The target is a bacterial 8-oxo-dGTP diphosphatase.

Target sequence: MKKEINVVGAVLVKENKILCCQRGPGRSLAYLWEFPGGKIEVGETKIDALARELKEELKISVSIEKNEFAFCRFDYDFGVVHLTTFICHLIDGEPELTEHIAIKWLEPKDIGELDWETADLPTVSKIVQEGIR

Starting antibody Fv, numbered sequentially along each chain: VH: EVQLQESGPSLVKPSQTLSLTCSVTGDSKAGKFLSWIRKFPGNKLEYMGYIFFNGYTGYHPSLKSRISITRDTSKNQHYLQLSSVTTEDTATYYCANFFLDYWGEGTLVTVSA VL: DIVLTQSPATLSVTPGDSVSLSCRASQSVSNHLHWYQQKSHESPRLLIKYADELVSGIPSRFSGSGSGTDFTLSINSVETEDFGMYFCQQSYGDPVTFGGGTKLEIK

Co-folded model of the target and the binder:
């Protein structure tokens, strides 16, 4: 019986561009690109977890759209990962690199060129196909 | 403006390998992330698996020993192979994008001796 | 696998009737339940995503509701072009699964 791992991620939008973050060398799948976010902790809603993670990782405050943008489930040897992504808009701050080695702001048509972490690919597919609304 | 088109043989004998091609033309958004689905006689739909543009694949557990999804990015083509077919594999086969909101026209494959 | 059970299997109606189609999941799928229409000789067409979000270009007589395990597709005042098969699909669990379908047919 595998444990369930619930993760949230941000499609952070500014001027029709999306923030893409590159993983650092001290993490699994180093140097791949990802949407910022993290695990939902006990007692948190998805939106609270995402707001907390963005503050911790990037030192920013965002508004988070209520509707989920994309969802995926991956069955890994260590557990079943559930990733939910949300469209976010910057309220305050500028992204600071704390855990990531690079960031890029890219339009929807360009994000498919990055080497994405696998769990983020469903969200990337939706952005490329539909744009950000 | 995007088109997904399935092609391949319409008749396959039991124990052979079913091989189908999905060609993507027009707007290539759907071709970056592709799924294969089949519809059996009696209107039952089964999600078979997917491939992302980086080559990562995921397969339905019941098919995992028999299925292969591959791609040729230079031709904008994706391939489904299903080995050791039986008459129970008779179905209409569709390709679609990952979120299943753009579908090809489908191609009927009959498995018969 | 998460099993989606659709009922009724067949629904015979006269144009102008309002109908509801049921989809029940064997375990919670949150709001990750989607509805498709498939007419004869056509590919499936997405109608409703995430339980209740109407897809752009789909007539407003279609609506969806529910969360968790019980979901409903409603068609207010069925039109002649609405006859065909309707499928629910969940994207919460792996693998993705479809319901067995409801056939909407003219009485």
């Amino acid at each position: 019986m595998k444990k369930e791992i619930n993760v949230v991620g941000a499609v952070l939008v500014k001027e029709n561009k999306i923030l893409c973050c590159q993983r650092g060398p001290g993490r699994s799948l180093a140097y791949l690109w990802e949407f910022p976010g993290g695990k939902i902790e006990v007692g948190e809603t998805k939106i609270d977890a995402l707001a907390r993670e963005l503050k911790e990782e990037l030192k920013i405050s965002v508004s988070i759209e209520k509707n989920e943008f994309a969802f995926c489930r991956f069955d890994y040897d260590f557990g079943v990962v559930h990733l939910t992504t949300f469209i976010c808009h910057l309220i305050d701050g500028e992204p600071e690199l704390t855990e990531h080695i690079a960031i890029k702001w890219l339009e929807p048509k360009d994000i498919g060129e990055l080497d994405w972490e696998t769990a983020d690919l469903p969200t990337v597919s939706k952005i490329v196909q539909e744009g950000i609304r | 403006e995007v088109q997904l088109q399935e092609s391949g043989p319409s008749l396959v004998k039991p124990s052979q390998t079913l091989s189908l091609t999905c060609s993507v033309t027009g707007d290539s958004k759907a071709g970056k992330f592709l799924s294969w689905i089949r519809k059996f006689p009696g209107n039952k739909l089964e999600y078979m698996g997917y491939i992302f543009f980086n080559g990562y694949t995921g397969y339905h557990p019941s098919l995992k020993s028999r299925i292969s999804i591959t791609r040729d990015t230079s031709k904008n083509q994706h391939y489904l192979q299903l080995s050791s077919v039986t008459t129970e594999d008779t179905a209409t086969y569709y390709c679609a994008n990952f979120f299943l909101d753009y579908w090809g026209e489908g191609t009927l494959v009959t498995v018969s001796a | 696998d998460i099993v989606l059970t659709q009922s009724p299997a067949t629904l015979s109606v006269t144009p102008g009737d309002s109908v509801s189609l049921s989809c029940r999941a064997s375990q919670s799928v949150s709001n990750h339940l989607h509805w498709y229409q498939q007419k004869s000789h056509e590919s499936p067409r997405l109608l409703i995503k995430y339980a209740d979000e109407l897809v752009s270009g789909i007539p407003s007589r279609f609506s969806g509701s529910g969360s968790g395990t019980d979901f409903t597709l409603s068609i207010n005042s069925v039109e002649t072009e609405d006859f065909g098969m309707y499928f629910c699909q969940q994207s919460y669990g792996d693998p993705v699964t479809f319901g067995g379908g409801t056939k909407l047919e003219i009485k």

All structures and outcomes here are computed rather than measured, so read every effect on binding as a prediction.

The first design combines VH F53->K with VL Y92->V. VH F53, in CDR-H2, rests against target L121, while VL Y92, in CDR-L3, lies against target F71 and H82. The pair is a large predicted loss for binding, and the starting design remains the incumbent. The variant cannot be placed reliably on the target. Removing aromatic surface from both chains may be responsible, but this design cannot separate the mutations.

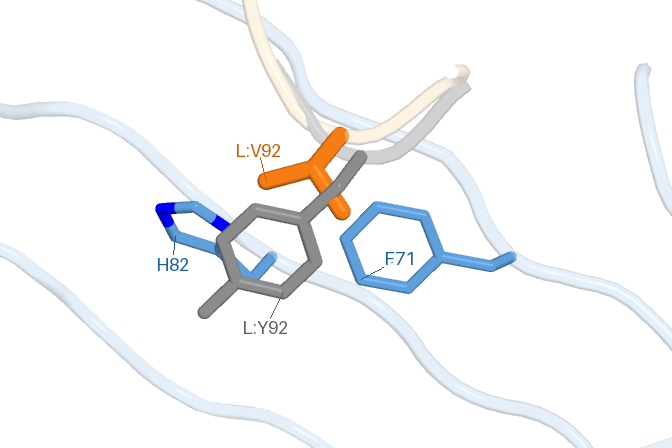
VL Y92->V, laid onto the earlier pose beside target F71 and H82, with the old side chain gray, the new one orange and target residues blue. In every panel, a dashed line is a polar contact in that particular model; the text counts only contacts that most of the models share.

The next design makes VH F53->K alone, replacing the ring that meets target L121. Against the incumbent, it likely loses on binding and is dropped. No dependable pose emerges, but a charged lysine is plausibly a poor partner for leucine. The milder loss suggests that the VL mutation added to the damage in the first design.

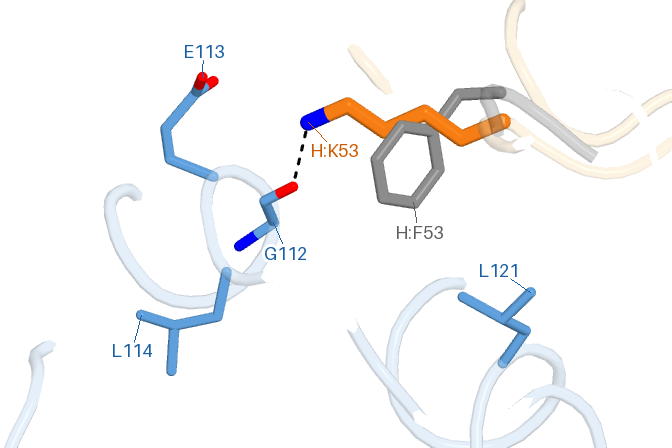
VH F53->K near target G112, E113, L114 and L121.

VH F53->K now comes with VH D101->Y. Besides changing the contact with target L121, this removes a CDR-H3 acid that sits close to the similarly charged target E130. Under these mutations, the interface is expected to become weaker, so neither is kept. The binding geometry is uncertain, and any relief of repulsion seems too small to offset the lysine.

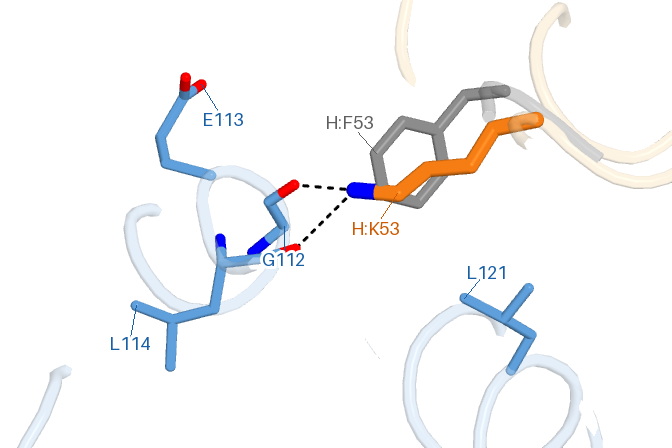
VH F53->K from the paired design, with target G112, E113, L114 and L121.

VH Y102->E puts an acid in place of a CDR-H3 ring that leans on target Q129. It is a large computed loss for binding and is discarded. With no trustworthy pose, the cause is an inference: glutamate gives up the ring's broad surface and adds negative charge where VH D101 already faces target E130.

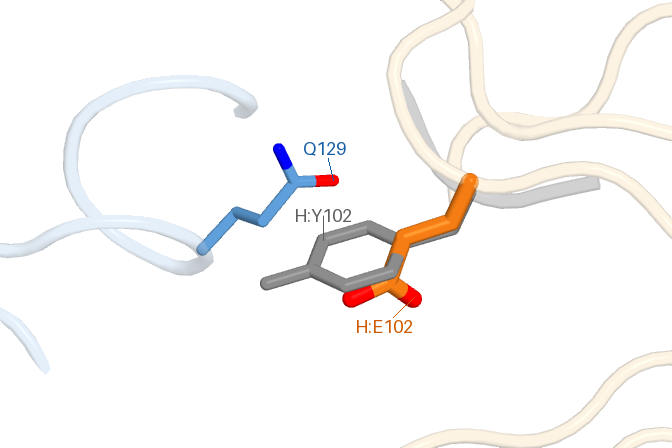
VH Y102->E, laid onto the earlier pose beside target Q129.

VH K32->L changes a CDR-H1 lysine that only grazes target G112, E113 and V128. It likely wins on binding and becomes the incumbent. The leucine has no persistent target contact, but the backbone of VH A30 gains a hydrogen bond to target Q129. Meanwhile, VH F33 loses contact with target V124, and VL Y92 with target H82. The benefit may be indirect, arising from how the loop settles.

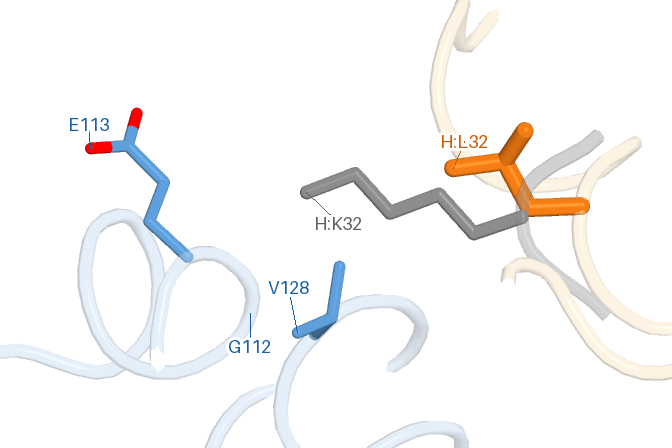
VH K32->L near target G112, E113 and V128.

The following design pairs VH F33->R with VH Y56->F. VH F33, in CDR-H1, touches target S125, and VH Y56, in CDR-H2, meets target F74 and T118. Under this pair, the modeled interface becomes much weaker, and the incumbent stands. The complex has no well-defined arrangement. A long, charged arginine may fit poorly against the target helix, though the missing tyrosine hydroxyl could also matter.

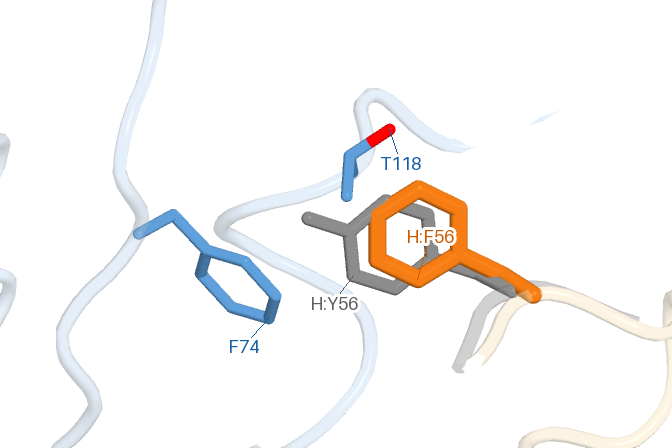
VH Y56->F, laid onto the earlier pose beside target F74 and T118.

VH F52->Y adds a hydroxyl to a CDR-H2 ring nestled among target F74, L121 and P122. This is a large predicted loss for binding, so phenylalanine stays. The new contacts cannot be read with confidence. These target neighbors are all nonpolar, and the hydroxyl probably either crowds them or is buried without a hydrogen-bond partner.

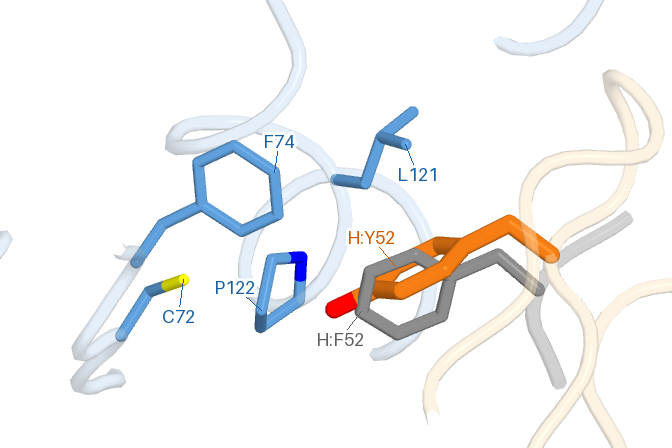
VH F52->Y among target C72, F74, L121 and P122.

VH F33->N replaces the ring touching target S125 with a small, neutral amide. Against the incumbent, it likely wins on binding and is carried forward. VH N33 hydrogen-bonds to the backbone of target L121, while resting on target S125 and bonding to it through its own backbone. The backbones of VH S28 and G31 gain hydrogen bonds to target Q129 and S125, respectively, and VH L32 now meets target Q129. The smaller side chain seems to let CDR-H1 sit closely along the helix.

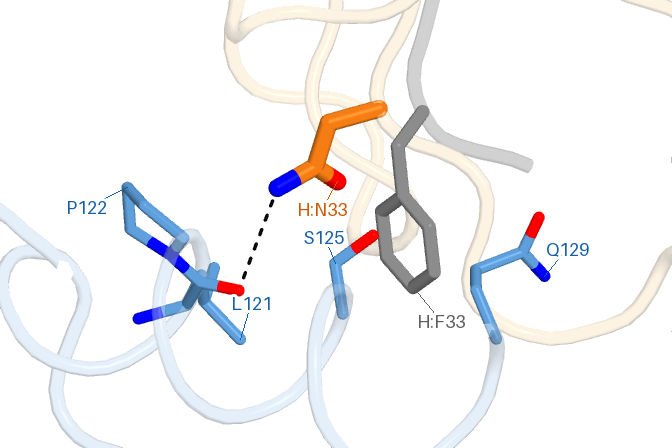
VH F33->N with target L121, P122, S125 and Q129.

VL Y50->F removes the hydroxyl from a CDR-L2 ring lying against target E68. Under this mutation, the interface is expected to become neither stronger nor weaker, and the incumbent is retained. Phenylalanine still touches target E68 and also reaches target F71, suggesting that the hydroxyl contributes little overall.

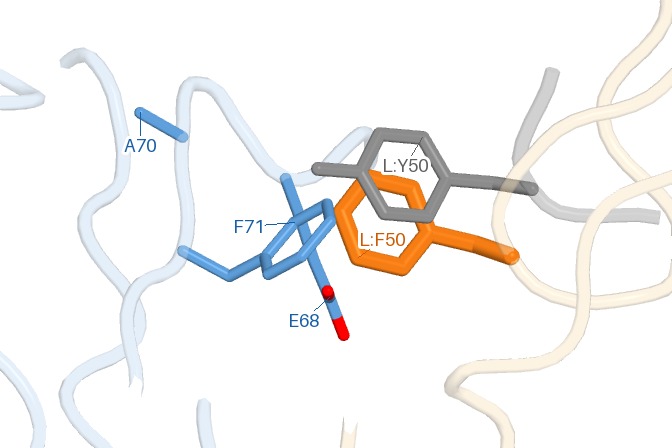
VL Y50->F near target E68, A70 and F71.

VH F98->Y adds a hydroxyl to the CDR-H3 ring that sits on target P122. It is a predicted gain for binding and joins the incumbent. Tyrosine keeps the same proline contact and shows no new hydrogen bond to the target, so the contacts do not explain the gain.

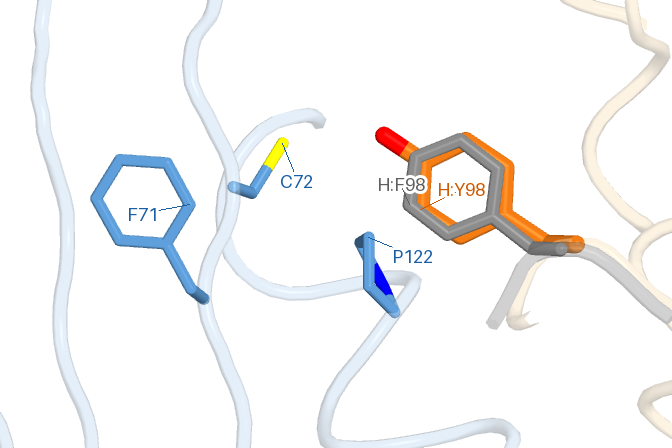
VH F98->Y beside target F71, C72 and P122.

VH F53->K and VH D101->Y return on this updated background. VH F53 now touches target G112, L121, V124 and S125, and VH D101 is still near target E130. Against the incumbent, the pair likely loses heavily on binding and is set aside. No reliable pose is found. The penalty may be larger than before because the ring now covers more of the target.

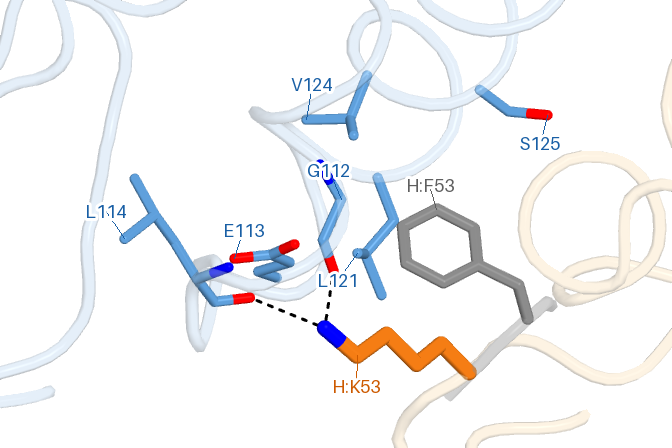
VH F53->K with target G112, E113, L114, L121, V124 and S125.

Next come VL N31->K and VL D94->L. VL N31, in CDR-L1, brushes target E68, while VL D94, in CDR-L3, forms a salt bridge with target R73. Under these mutations, the computed interface becomes weaker, and both are dropped. The lysine finds no lasting partner, and the leucine hardly reaches target R73. VL H32 also loses its hydrogen bond to target E68, although VH F52 gains contact with target F74. The broken salt bridge is a plausible cause, but neither mutation is tested alone.

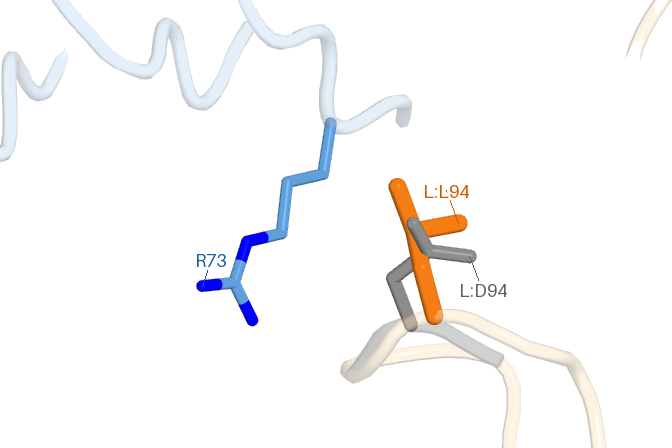
VL D94->L beside target R73.

Another design joins VH N33->F to VH Y50->F. VH N33 bonds to the backbone of target L121 and touches target S125, while VH Y50, in CDR-H2, skims target F74. Together they are a large predicted loss for binding and are not kept. VH F33 lies against target L121 and S125, and VH F50 and F52 against target F74. However, the asparagine's hydrogen bond is gone, VH S28 releases target Q129, and VH F53 leaves target V124. This fits the earlier preference for asparagine, though the mutation at VH 50 may share the blame.

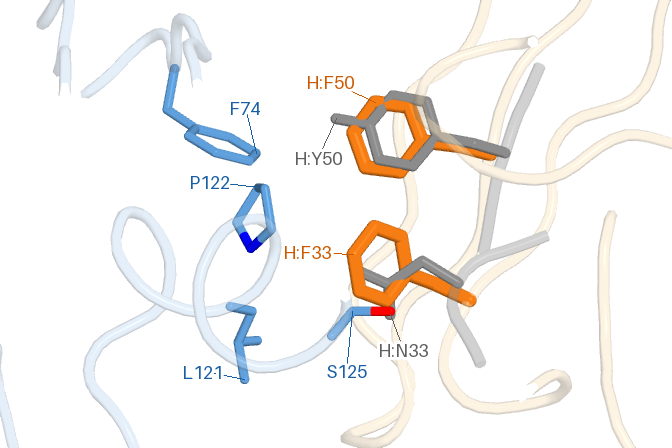
VH N33->F and VH Y50->F with target F74, L121, P122 and S125.

VH Y56->V and VL Y50->T each swap a ring for a short, branched side chain. VH Y56 contacts target F74 and T118, and VL Y50 now only grazes target E68, A70 and F71. The pair likely wins on binding and gives a new incumbent. VH V56 holds on to target F74, VL T50 brushes target E68, and VL N31 gains a hydrogen bond to that glutamate. VH A30 loses its bond to target Q129, and VH N33 its packing against target S125. Less bulk may help the loops settle, but the credit cannot be divided.

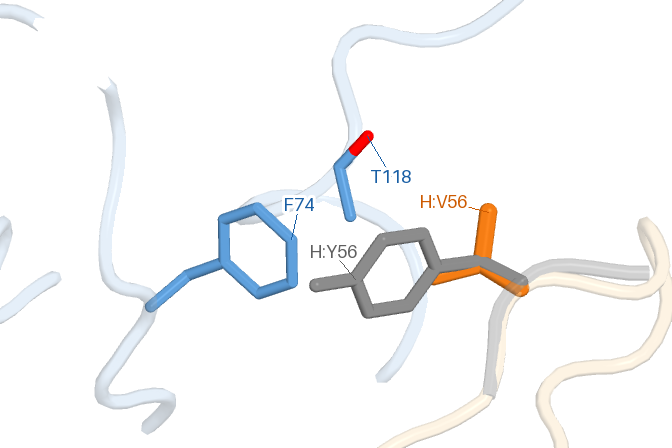
VH Y56->V beside target F74 and T118.

VH F53->Y arrives with VL S30->D. VH F53 lies across target L121, V124 and S125, and VL S30, in CDR-L1, is just within reach of target K46. Under this pair, the interface is predicted to become stronger, and both mutations are carried forward. VH Y53 preserves the ring's contacts, while VL D30 forms a salt bridge with target K46. That charge pairing is an appealing explanation, although the tyrosine may contribute too.

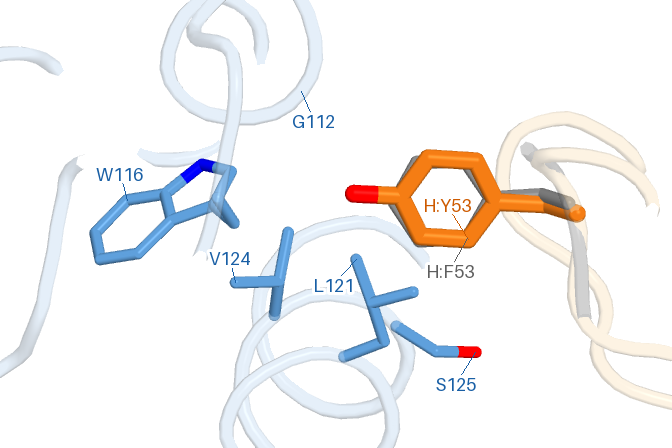
VH F53->Y with target G112, W116, L121, V124 and S125.

VL Y92->V is now made alone. The tyrosine rests on target F71 and H82, and its backbone hydrogen-bonds to that histidine. The mutation is about binding-neutral in the prediction, so the incumbent stays. Valine keeps only the contact with target F71, and VL N31 loses a hydrogen bond to target K46. A smaller nonpolar group seems sufficient here, perhaps because the rest of the interface offers more support than in the first design.

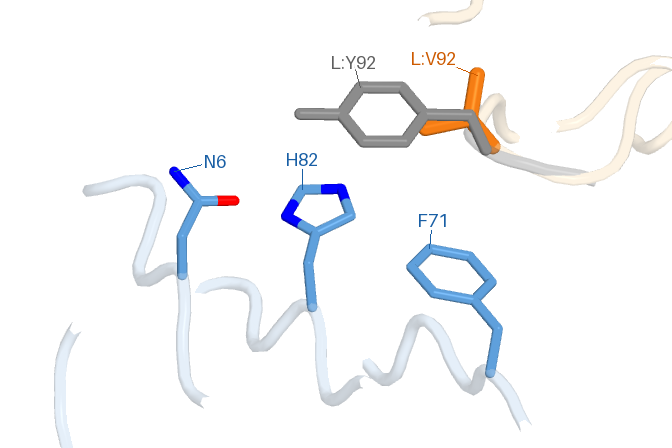
VL Y92->V near target N6, F71 and H82.

VH Y98->V shortens the CDR-H3 side chain resting on target P122. Against the incumbent, it likely loses on binding by a wide margin and is discarded. Valine makes no sustained target contact, and VH S28 loses its hydrogen bonds and packing with target Q129. Phenylalanine and tyrosine both reach the proline, so a ring here probably helps seat the neighboring loop as well.

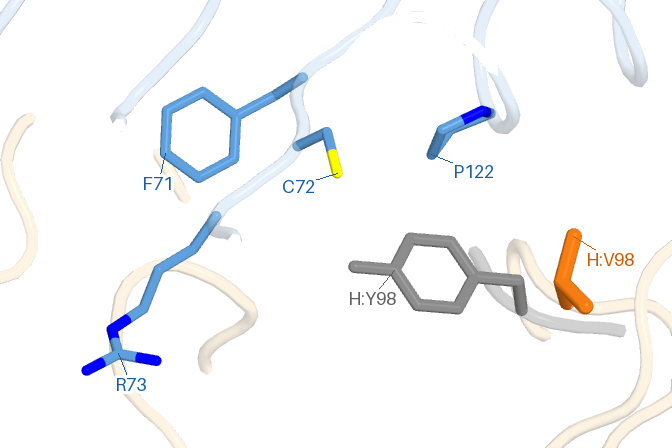
VH Y98->V with target F71, C72, R73 and P122.

The best design overall carries VH K32->L, F33->N, F53->Y, Y56->V and F98->Y, together with VL S30->D and Y50->T. Its interface is modeled with confidence, and it is predicted to bind far better than the start.

Final sequences: VH: EVQLQESGPSLVKPSQTLSLTCSVTGDSKAGLNLSWIRKFPGNKLEYMGYIFYNGVTGYHPSLKSRISITRDTSKNQHYLQLSSVTTEDTATYYCANYFLDYWGEGTLVTVSA VL: DIVLTQSPATLSVTPGDSVSLSCRASQSVDNHLHWYQQKSHESPRLLIKTADELVSGIPSRFSGSGSGTDFTLSINSVETEDFGMYFCQQSYGDPVTFGGGTKLEIK

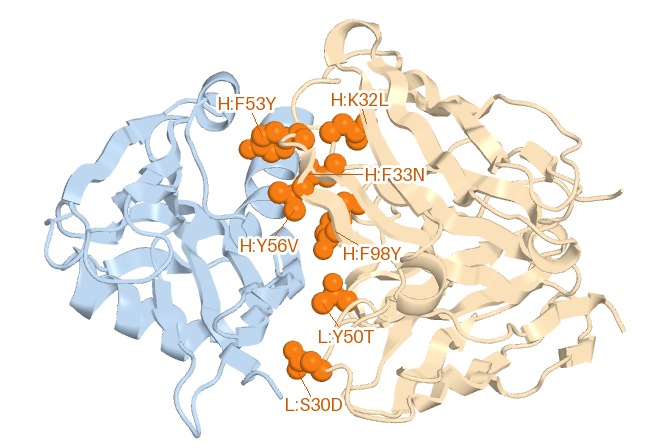
The whole final complex, with the target pale blue, the binder pale orange and the side chains that differ from the start as orange spheres.

For this target, the predictions favor aromatic rings around its helical L121 and P122: phenylalanine at VH 52, tyrosine or phenylalanine at VH 53, and preferably tyrosine at VH 98. VH F99 also covers this area, though it is never varied. Along target L121, S125 and Q129, they favor a hydrogen-bonding CDR-H1 with a small, neutral asparagine at VH 33 and leucine at VH 32, supported by VH Y102.

Elsewhere, the favored design places acids at VL 30 and VL 94 opposite target K46 and R73, and the polar VL N31 and H32 opposite target E68. Smaller side chains are accommodated at VH 56 and VL 50 when introduced together, and at VL 92 in the final background. The predictions argue against lysine at VH 53, glutamate at VH 102, an added hydroxyl at VH 52 and loss of the ring at VH 98. On the less direct evidence of paired mutations, they also discourage bulk at VH 33 and giving up the salt bridge to target R73.